Interviewer: The surface this nanobody covers is a mostly helical patch, with a connecting loop, on a ParD-like antitoxin from a type II toxin-antitoxin system of Gammaproteobacteria.

The target sequence is: MASKPLRLDEELVDAASLVGKVKKRSAAKQIEYWAALGKNAKENPDLPIHFIEDVMEAEEERKQGLTSEYRFG

The starting nanobody is: EVQLLESGGGLVQPGGSLRLSCAASGFTVSDDYMYWVRQAPGKGPEWVSTIRPDDGSTYYADSVKGRFTISRDNSKNTLYLQMNSLRAEDTAVYYCAKVSIGGEYRLRFYRGQGTLVTVSS

Here is the predicted structure of the unmutated complex.
Amino acid sequence: MASKPLRLDEELVDAASLVGKVKKRSAAKQIEYWAALGKNAKENPDLPIHFIEDVMEAEEERKQGLTSEYRFG
Amino acid sequence: EVQLLESGGGLVQPGGSLRLSCAASGFTVSDDYMYWVRQAPGKGPEWVSTIRPDDGSTYYADSVKGRFTISRDNSKNTLYLQMNSLRAEDTAVYYCAKVSIGGEYRLRFYRGQGTLVTVSS
Repeated sequence: MASKPLRLDEELVDAASLVGKVKKRSAAKQIEYWAALGKNAKENPDLPIHFIEDVMEAEEERKQGLTSEYRFG
Repeated sequence: EVQLLESGGGLVQPGGSLRLSCAASGFTVSDDYMYWVRQAPGKGPEWVSTIRPDDGSTYYADSVKGRFTISRDNSKNTLYLQMNSLRAEDTAVYYCAKVSIGGEYRLRFYRGQGTLVTVSS
């Protein structure tokens, strides 16, 4: 497992902690999610940000091993 | 290797209809987010429509909602865009595209070479 420590703004970390609690992510994972979303949106300005979010959230659901018994497909 | 090949473009009068096709190879069309983007002459690309891999839910840009329908035929591995009530503003090169995830939140985008739709009197 590879990681690097970073000093981050306290208000950003607190916000990520609150949002992450609802999304079942640590503060660190929530910040990584936001950073990836921003990078993907910047690199693909023709795509709606909600589309990019949907793709990223769908991958997260798959990694968590969520069953698709109530989903088509 | 991923390949996307668009067809079905052409010249059509305002109010007319066209169906675009996108033959896919190197992946299964129902496994990824498939979408259409278009680029009008002298403008940047514009997202048009998306179909999800899971339940096949569809999404549309406001500019085409109610006129265009995205669909897929899994037996032919083909994506479609049914375009009705065409307007001059719909004139563009239409690109079939897909996005898949290449790791932790890393997205990979692919698109074809496009097919030209011209709406003119």

How do they meet?

Designer: Every structure and binding effect here comes from computational prediction, not measurement. Numbering runs sequentially along each chain, without an antibody scheme. The binder's CDR1 and CDR2 gather around target F51 and D54, its framework meets the loop at target D46 to P48, and CDR3 reaches across target N40, V55 and E59.

Interviewer: Does Y33D leave binding unchanged?

Designer: Binder Y33, in CDR1, rests against target F51, D54, V55 and A58 and hydrogen-bonds to D54. With the mutation, predicted binding goes down. No reliable pose emerges, but aspartate probably suffers from lacking a ring and bringing negative charge beside target D54. The starting design remains the current lead.

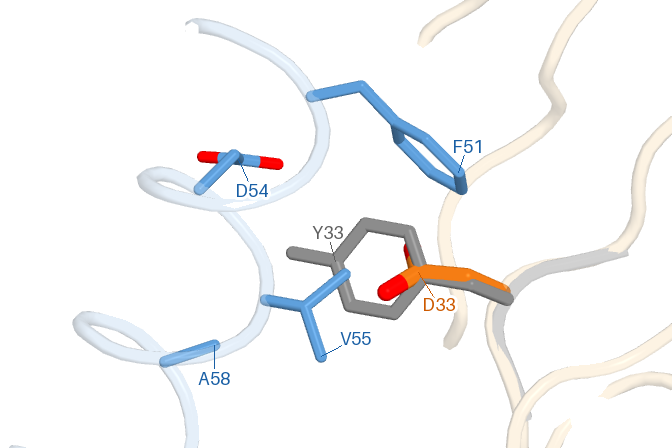
Y33D is overlaid on the earlier pose beside target F51, D54, V55 and A58, with the old side chain gray, the new one orange and target residues blue. Each close-up shows one of several predicted models, with close polar atoms joined by dashes; the discussion ignores those that don't recur across predictions.

Interviewer: What consequence does T50E+D54G have for binding?

Designer: Both sit in CDR2, where T50 touches target F51 and the binder's own D54 has no consistent partner. Binding is predicted to weaken, and the binder's placement becomes uncertain. A charge against the hydrophobic F51 ring is a plausible cause, though I cannot separate it from the glycine's effect.

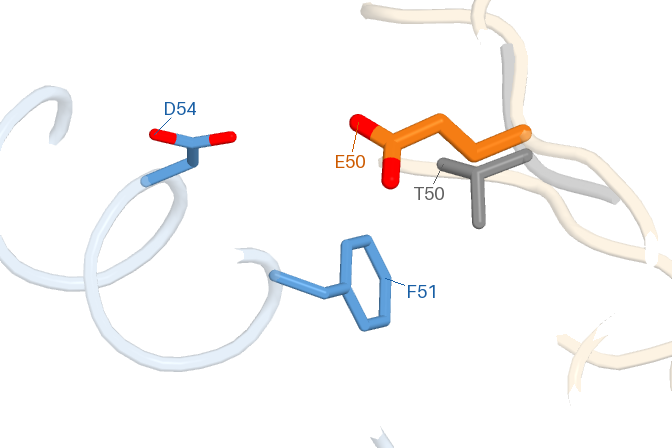
T50E is shown with target F51 and D54.

Interviewer: Could you tell me whether Y35W+G103F is likely to hurt the interaction?

Designer: Y35 in CDR1 lies against target L47 and F51, while G103 in CDR3 grazes target K63. Yes, the prediction is that the pair hurts. There is no dependable geometry to inspect. Tryptophan may crowd its site, or phenylalanine may restrict a loop that needs glycine's flexibility.

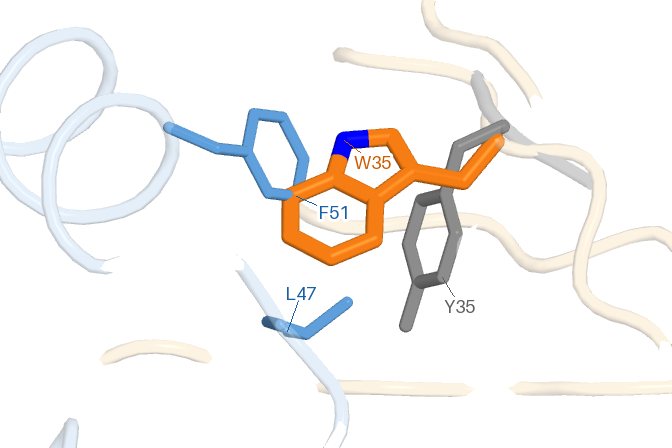
Y35W is overlaid on the earlier pose beside target L47 and F51.

Interviewer: Is V99Y+L107Y something I'd regret ordering?

Designer: In CDR3, V99 contacts target V55 and L107 contacts target N40. You probably would, since computed binding gets worse. The new contacts are unresolved, but one or both tyrosines may be too bulky to fit against the helices.

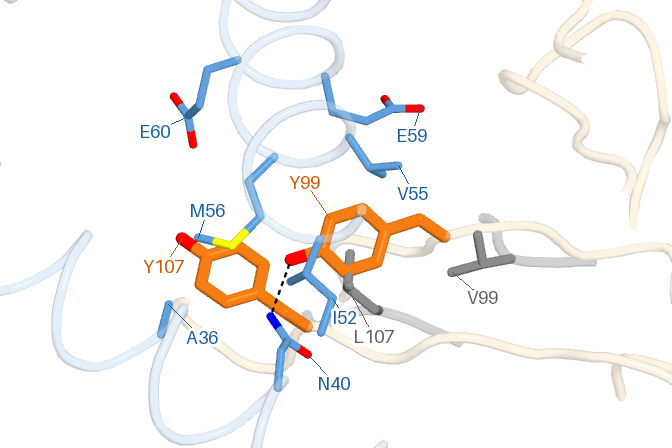
V99Y+L107Y is shown among target residues including N40, I52, V55 and E59.

Interviewer: Say what F109I does to the interaction.

Designer: F109, in CDR3, sits on target loop residues N44 and L47. The mutation tightens the modelled interaction and gives us a new current lead. Isoleucine only brushes those residues, while binder L107 gains contact with target I52 and binder Y105 loses target A36. The smaller side chain may let CDR3 settle more favorably, so less contact at one position need not be a loss overall.

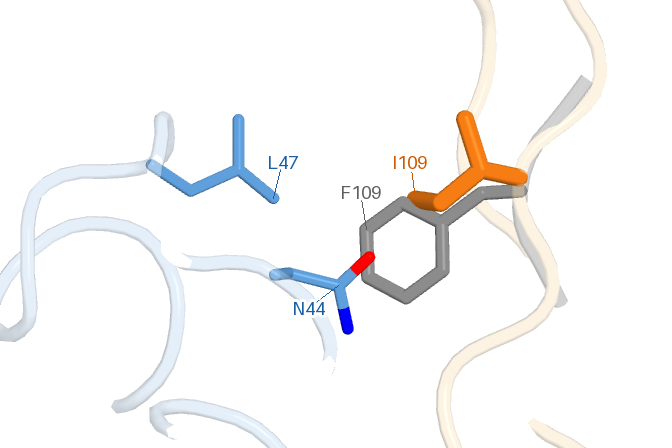
F109I is shown with target N44 and L47.

Interviewer: With F109I carried forward, does V99N leave binding unchanged?

Designer: Binder V99 now touches both F51 and V55 on the target. No, predicted binding drops sharply, with no trustworthy pose. Asparagine is close to valine in size, so the likely problem is polarity: its amide would give up water without finding hydrogen-bond partners on those hydrophobic side chains.

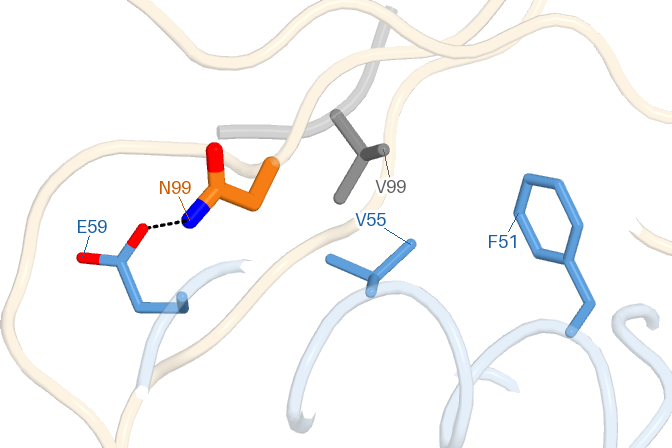
V99N is shown with target F51, V55 and E59.

Interviewer: What consequence does Y35R+Y105R+L107G have?

Designer: Binder Y35 covers target L47 and F51. In CDR3, Y105 lies along target M56, E59 and E60, hydrogen-bonding to E60, and L107 meets target N40, I52 and V55. Both also form backbone hydrogen bonds to N40. Expected binding becomes much weaker, and the arrangement is unclear. Replacing so much nonpolar surface with charges and a glycine probably undoes the packing, though no single mutation can be blamed.

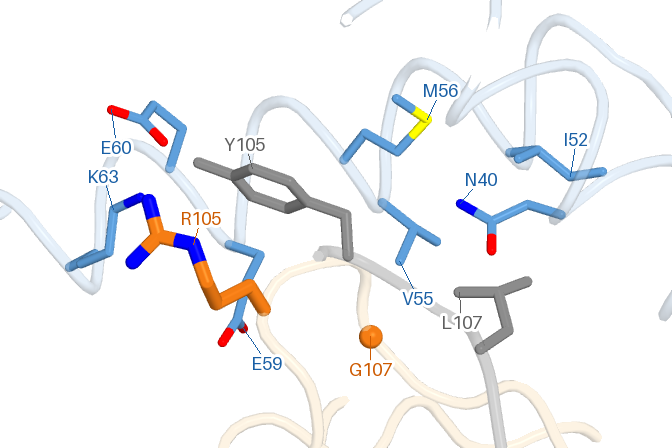
Y105R+L107G is shown among target residues including N40, I52, V55, M56 and E60.

Interviewer: Is Y59L likely to hurt the interaction?

Designer: Binder Y59, in CDR2, has no stable target contact in the current lead. No, the predicted interaction stays about the same. Leucine lightly touches target F51 and D54. Binder W47 gains a backbone hydrogen bond with target D46, while binder V99 loses target V55. These shifts may offset each other, and the mutation is not kept.

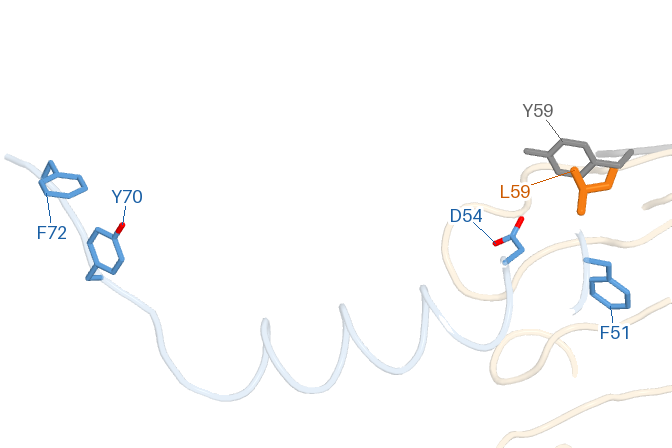
Y59L is shown with target F51, D54, Y70 and F72.

Interviewer: Would I regret ordering Y59V?

Designer: It replaces the same unengaged tyrosine. Not really, as computed binding is essentially unchanged. Valine finds no lasting partner either, although binder R52 gains packing against target D54. The position seems tolerant in this setting, and the current lead keeps tyrosine.

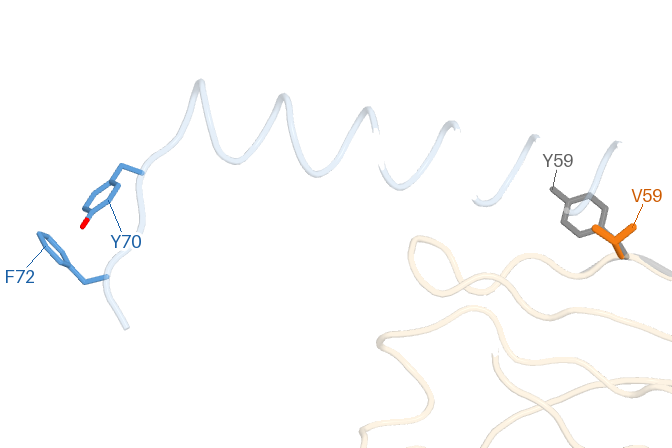
Y59V is shown with target Y70 and F72.

Interviewer: Tell me what Y33I+I101L does.

Designer: Binder Y33 spans target F51, D54, V55 and A58, hydrogen-bonding to the side chain and backbone of D54. I101, in CDR3, leans on target V55 and E59. The pair greatly loosens the predicted interaction and leaves no convincing pose. Branched isoleucine may be a poor substitute for a flat ring, though leucine's different shape at 101 could contribute.

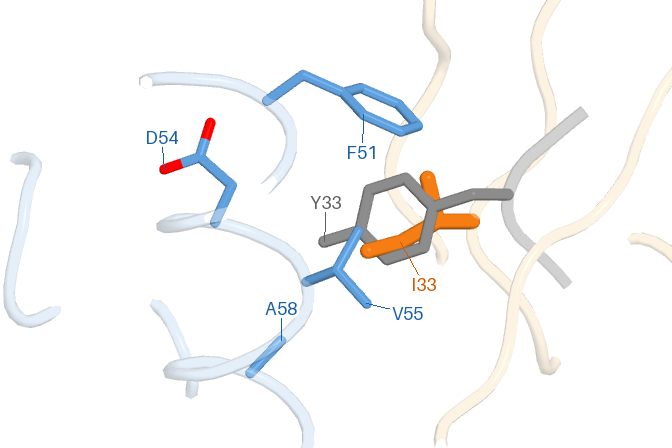
Y33I is shown with target F51, D54, V55 and A58.

Interviewer: Does R106Y leave binding unchanged?

Designer: R106, in CDR3, holds its positive charge near that of target K39. Yes, modelled binding is about the same. Tyrosine removes that pairing and rests on target A36 and K39. Binder Y105 regains target A36, and binder E104 adds a backbone hydrogen bond to target K63. The contacts don't explain the lack of benefit, and the mutation is left behind.

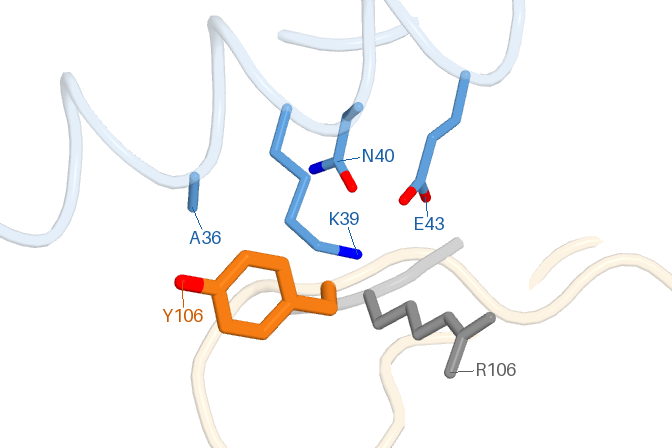
R106Y is shown with target A36, K39, N40 and E43.

Interviewer: What consequence does Y35I have for binding?

Designer: Binder Y35 bridges target L47 and F51. Predicted binding becomes weaker. Isoleucine keeps F51 but no longer reaches L47, which suggests that this position needs a side chain shaped to span both loop and helix.

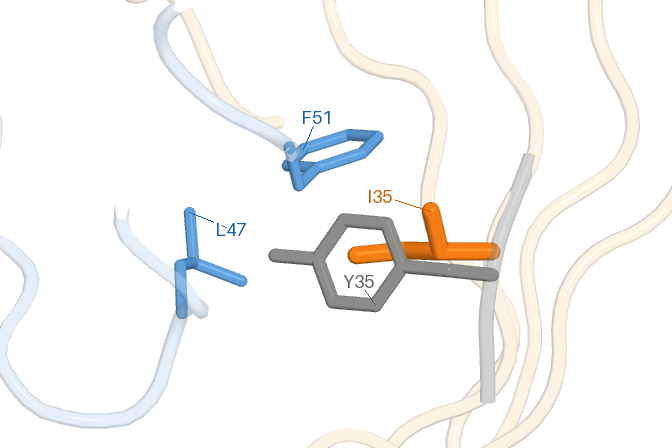
Y35I is shown with target L47 and F51.

Interviewer: Could you say whether E104W is likely to hurt?

Designer: E104, in CDR3, only skims target A36. No, the interaction is expected to stay much the same. Tryptophan lies against target A35, A36 and K39, but perhaps packing at this edge adds little. The current lead still carries only F109I.

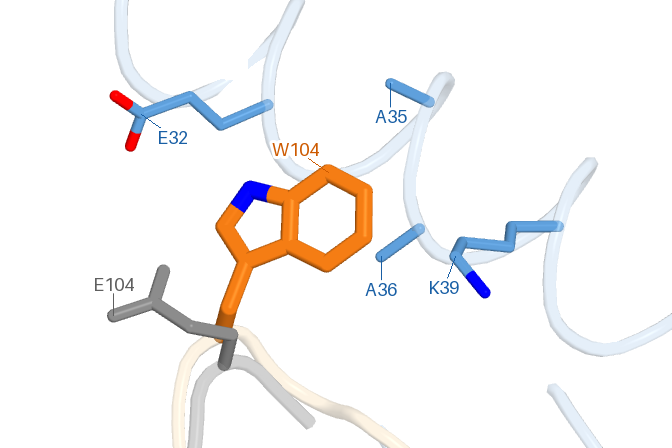
E104W is shown with target E32, A35, A36 and K39.

Interviewer: Is Y33F+D55G an order I'd regret?

Designer: Binder Y33 has its ring on target F51, D54, V55 and A58, plus its hydrogen bonds to D54. Binder D55, in CDR2, has no regular partner. No, predicted binding improves, and both mutations join the current lead. Phenylalanine keeps the packing without the hydrogen bonds, and G55 remains unengaged. Binder Y59 now meets target F51 and hydrogen-bonds to target D54. I infer that the ring matters more than its hydroxyl, but the gain could also come from removing a charge or freeing the CDR2 backbone.

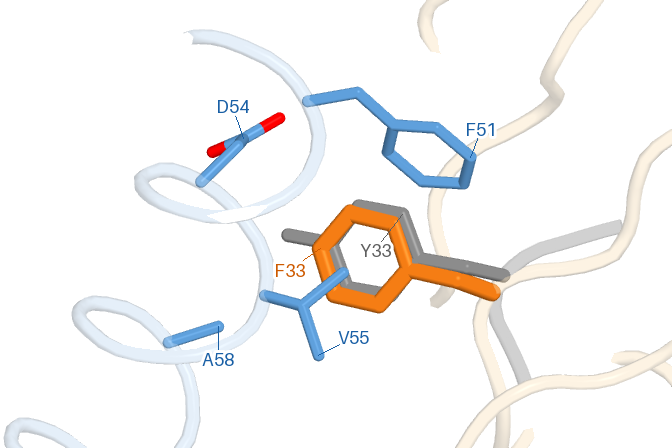
Y33F is shown with target F51, D54, V55 and A58.

Interviewer: Say what R106Q does to the interaction.

Designer: In this lead, binder R106 sits near target K39 and forms a salt bridge with target E43. Nothing notable happens, and the computed interaction holds. Glutamine hydrogen-bonds to both, and binder Y105 picks up target A36. Losing a repulsion and an attraction together may be an even trade. Arginine stays.

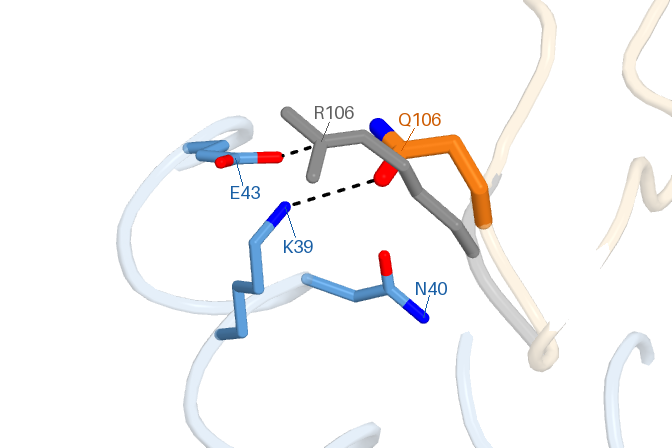
R106Q is shown with target K39, N40 and E43.

Interviewer: Does V99I+I101V+E104P leave binding unchanged?

Designer: Within CDR3, V99 touches target F51 and V55, I101 touches target V55, M56 and E59, and E104 grazes target A36. No, predicted binding goes up, making this the current lead. I99 keeps valine's partners, V101 retains only E59, and P104 still just brushes A36. Binder Y105 gains packing on target A36 and K39 and a backbone hydrogen bond to K39. Binder Y105 and L107 lose their backbone bonds to target N40, and L107 leaves target V55. Redistributed hydrophobic bulk and a stiffer loop may seat CDR3 better, but the credit belongs to the combination.

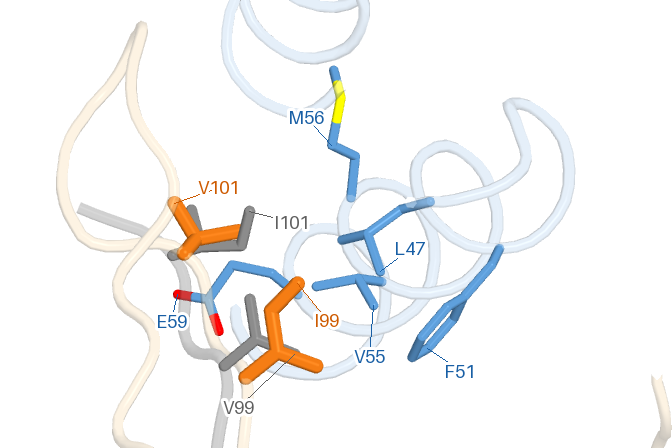
V99I+I101V is shown with target L47, F51, V55, M56 and E59.

Interviewer: Which design comes out best overall?

Designer: The one carrying Y33F+D55G+V99I+I101V+E104P+F109I. It is predicted to bind far better than the start, with moderate confidence in its interface.

Its sequence is: EVQLLESGGGLVQPGGSLRLSCAASGFTVSDDFMYWVRQAPGKGPEWVSTIRPDGGSTYYADSVKGRFTISRDNSKNTLYLQMNSLRAEDTAVYYCAKISVGGPYRLRIYRGQGTLVTVSS

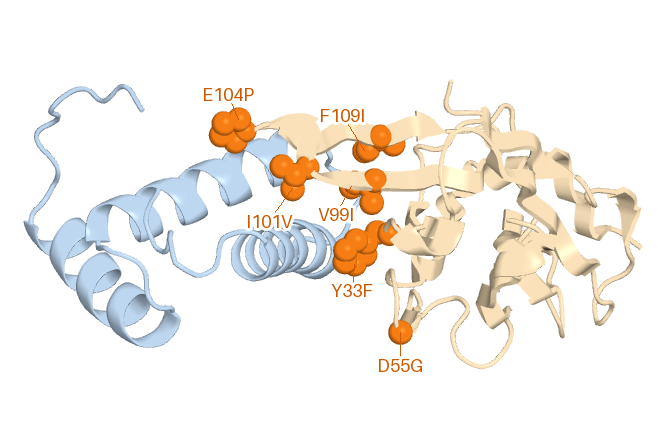
The whole final complex shows the target in pale blue and the binder in pale orange, with side chains that differ from the start as orange spheres.

Interviewer: What does this target want from a binder?

Designer: The predictions favor a close-fitting hydrophobic cover over target L47, F51 and V55. On the binder, that means an aromatic ring at 33, tyrosine at 35 and valine or isoleucine at 99, supported by W47 and T50. Polar contacts border this patch: binder R52 and Y59 engage target D54, and framework R111 forms a salt bridge with target D46. In CDR3, Y105 and L107 cover the neighboring helical surface, and isoleucine is preferred to phenylalanine at 109.

Single substitutions at binder 59, 104 and 106 make little predicted difference, even when they add contacts. The predictions argue against aspartate at 33, isoleucine at 35 and asparagine at 99. Less directly, the combined mutations caution against charge at 35 or 50, oversized rings at 35, 99 or 107, and stripping the nonpolar side chains from 105 and 107.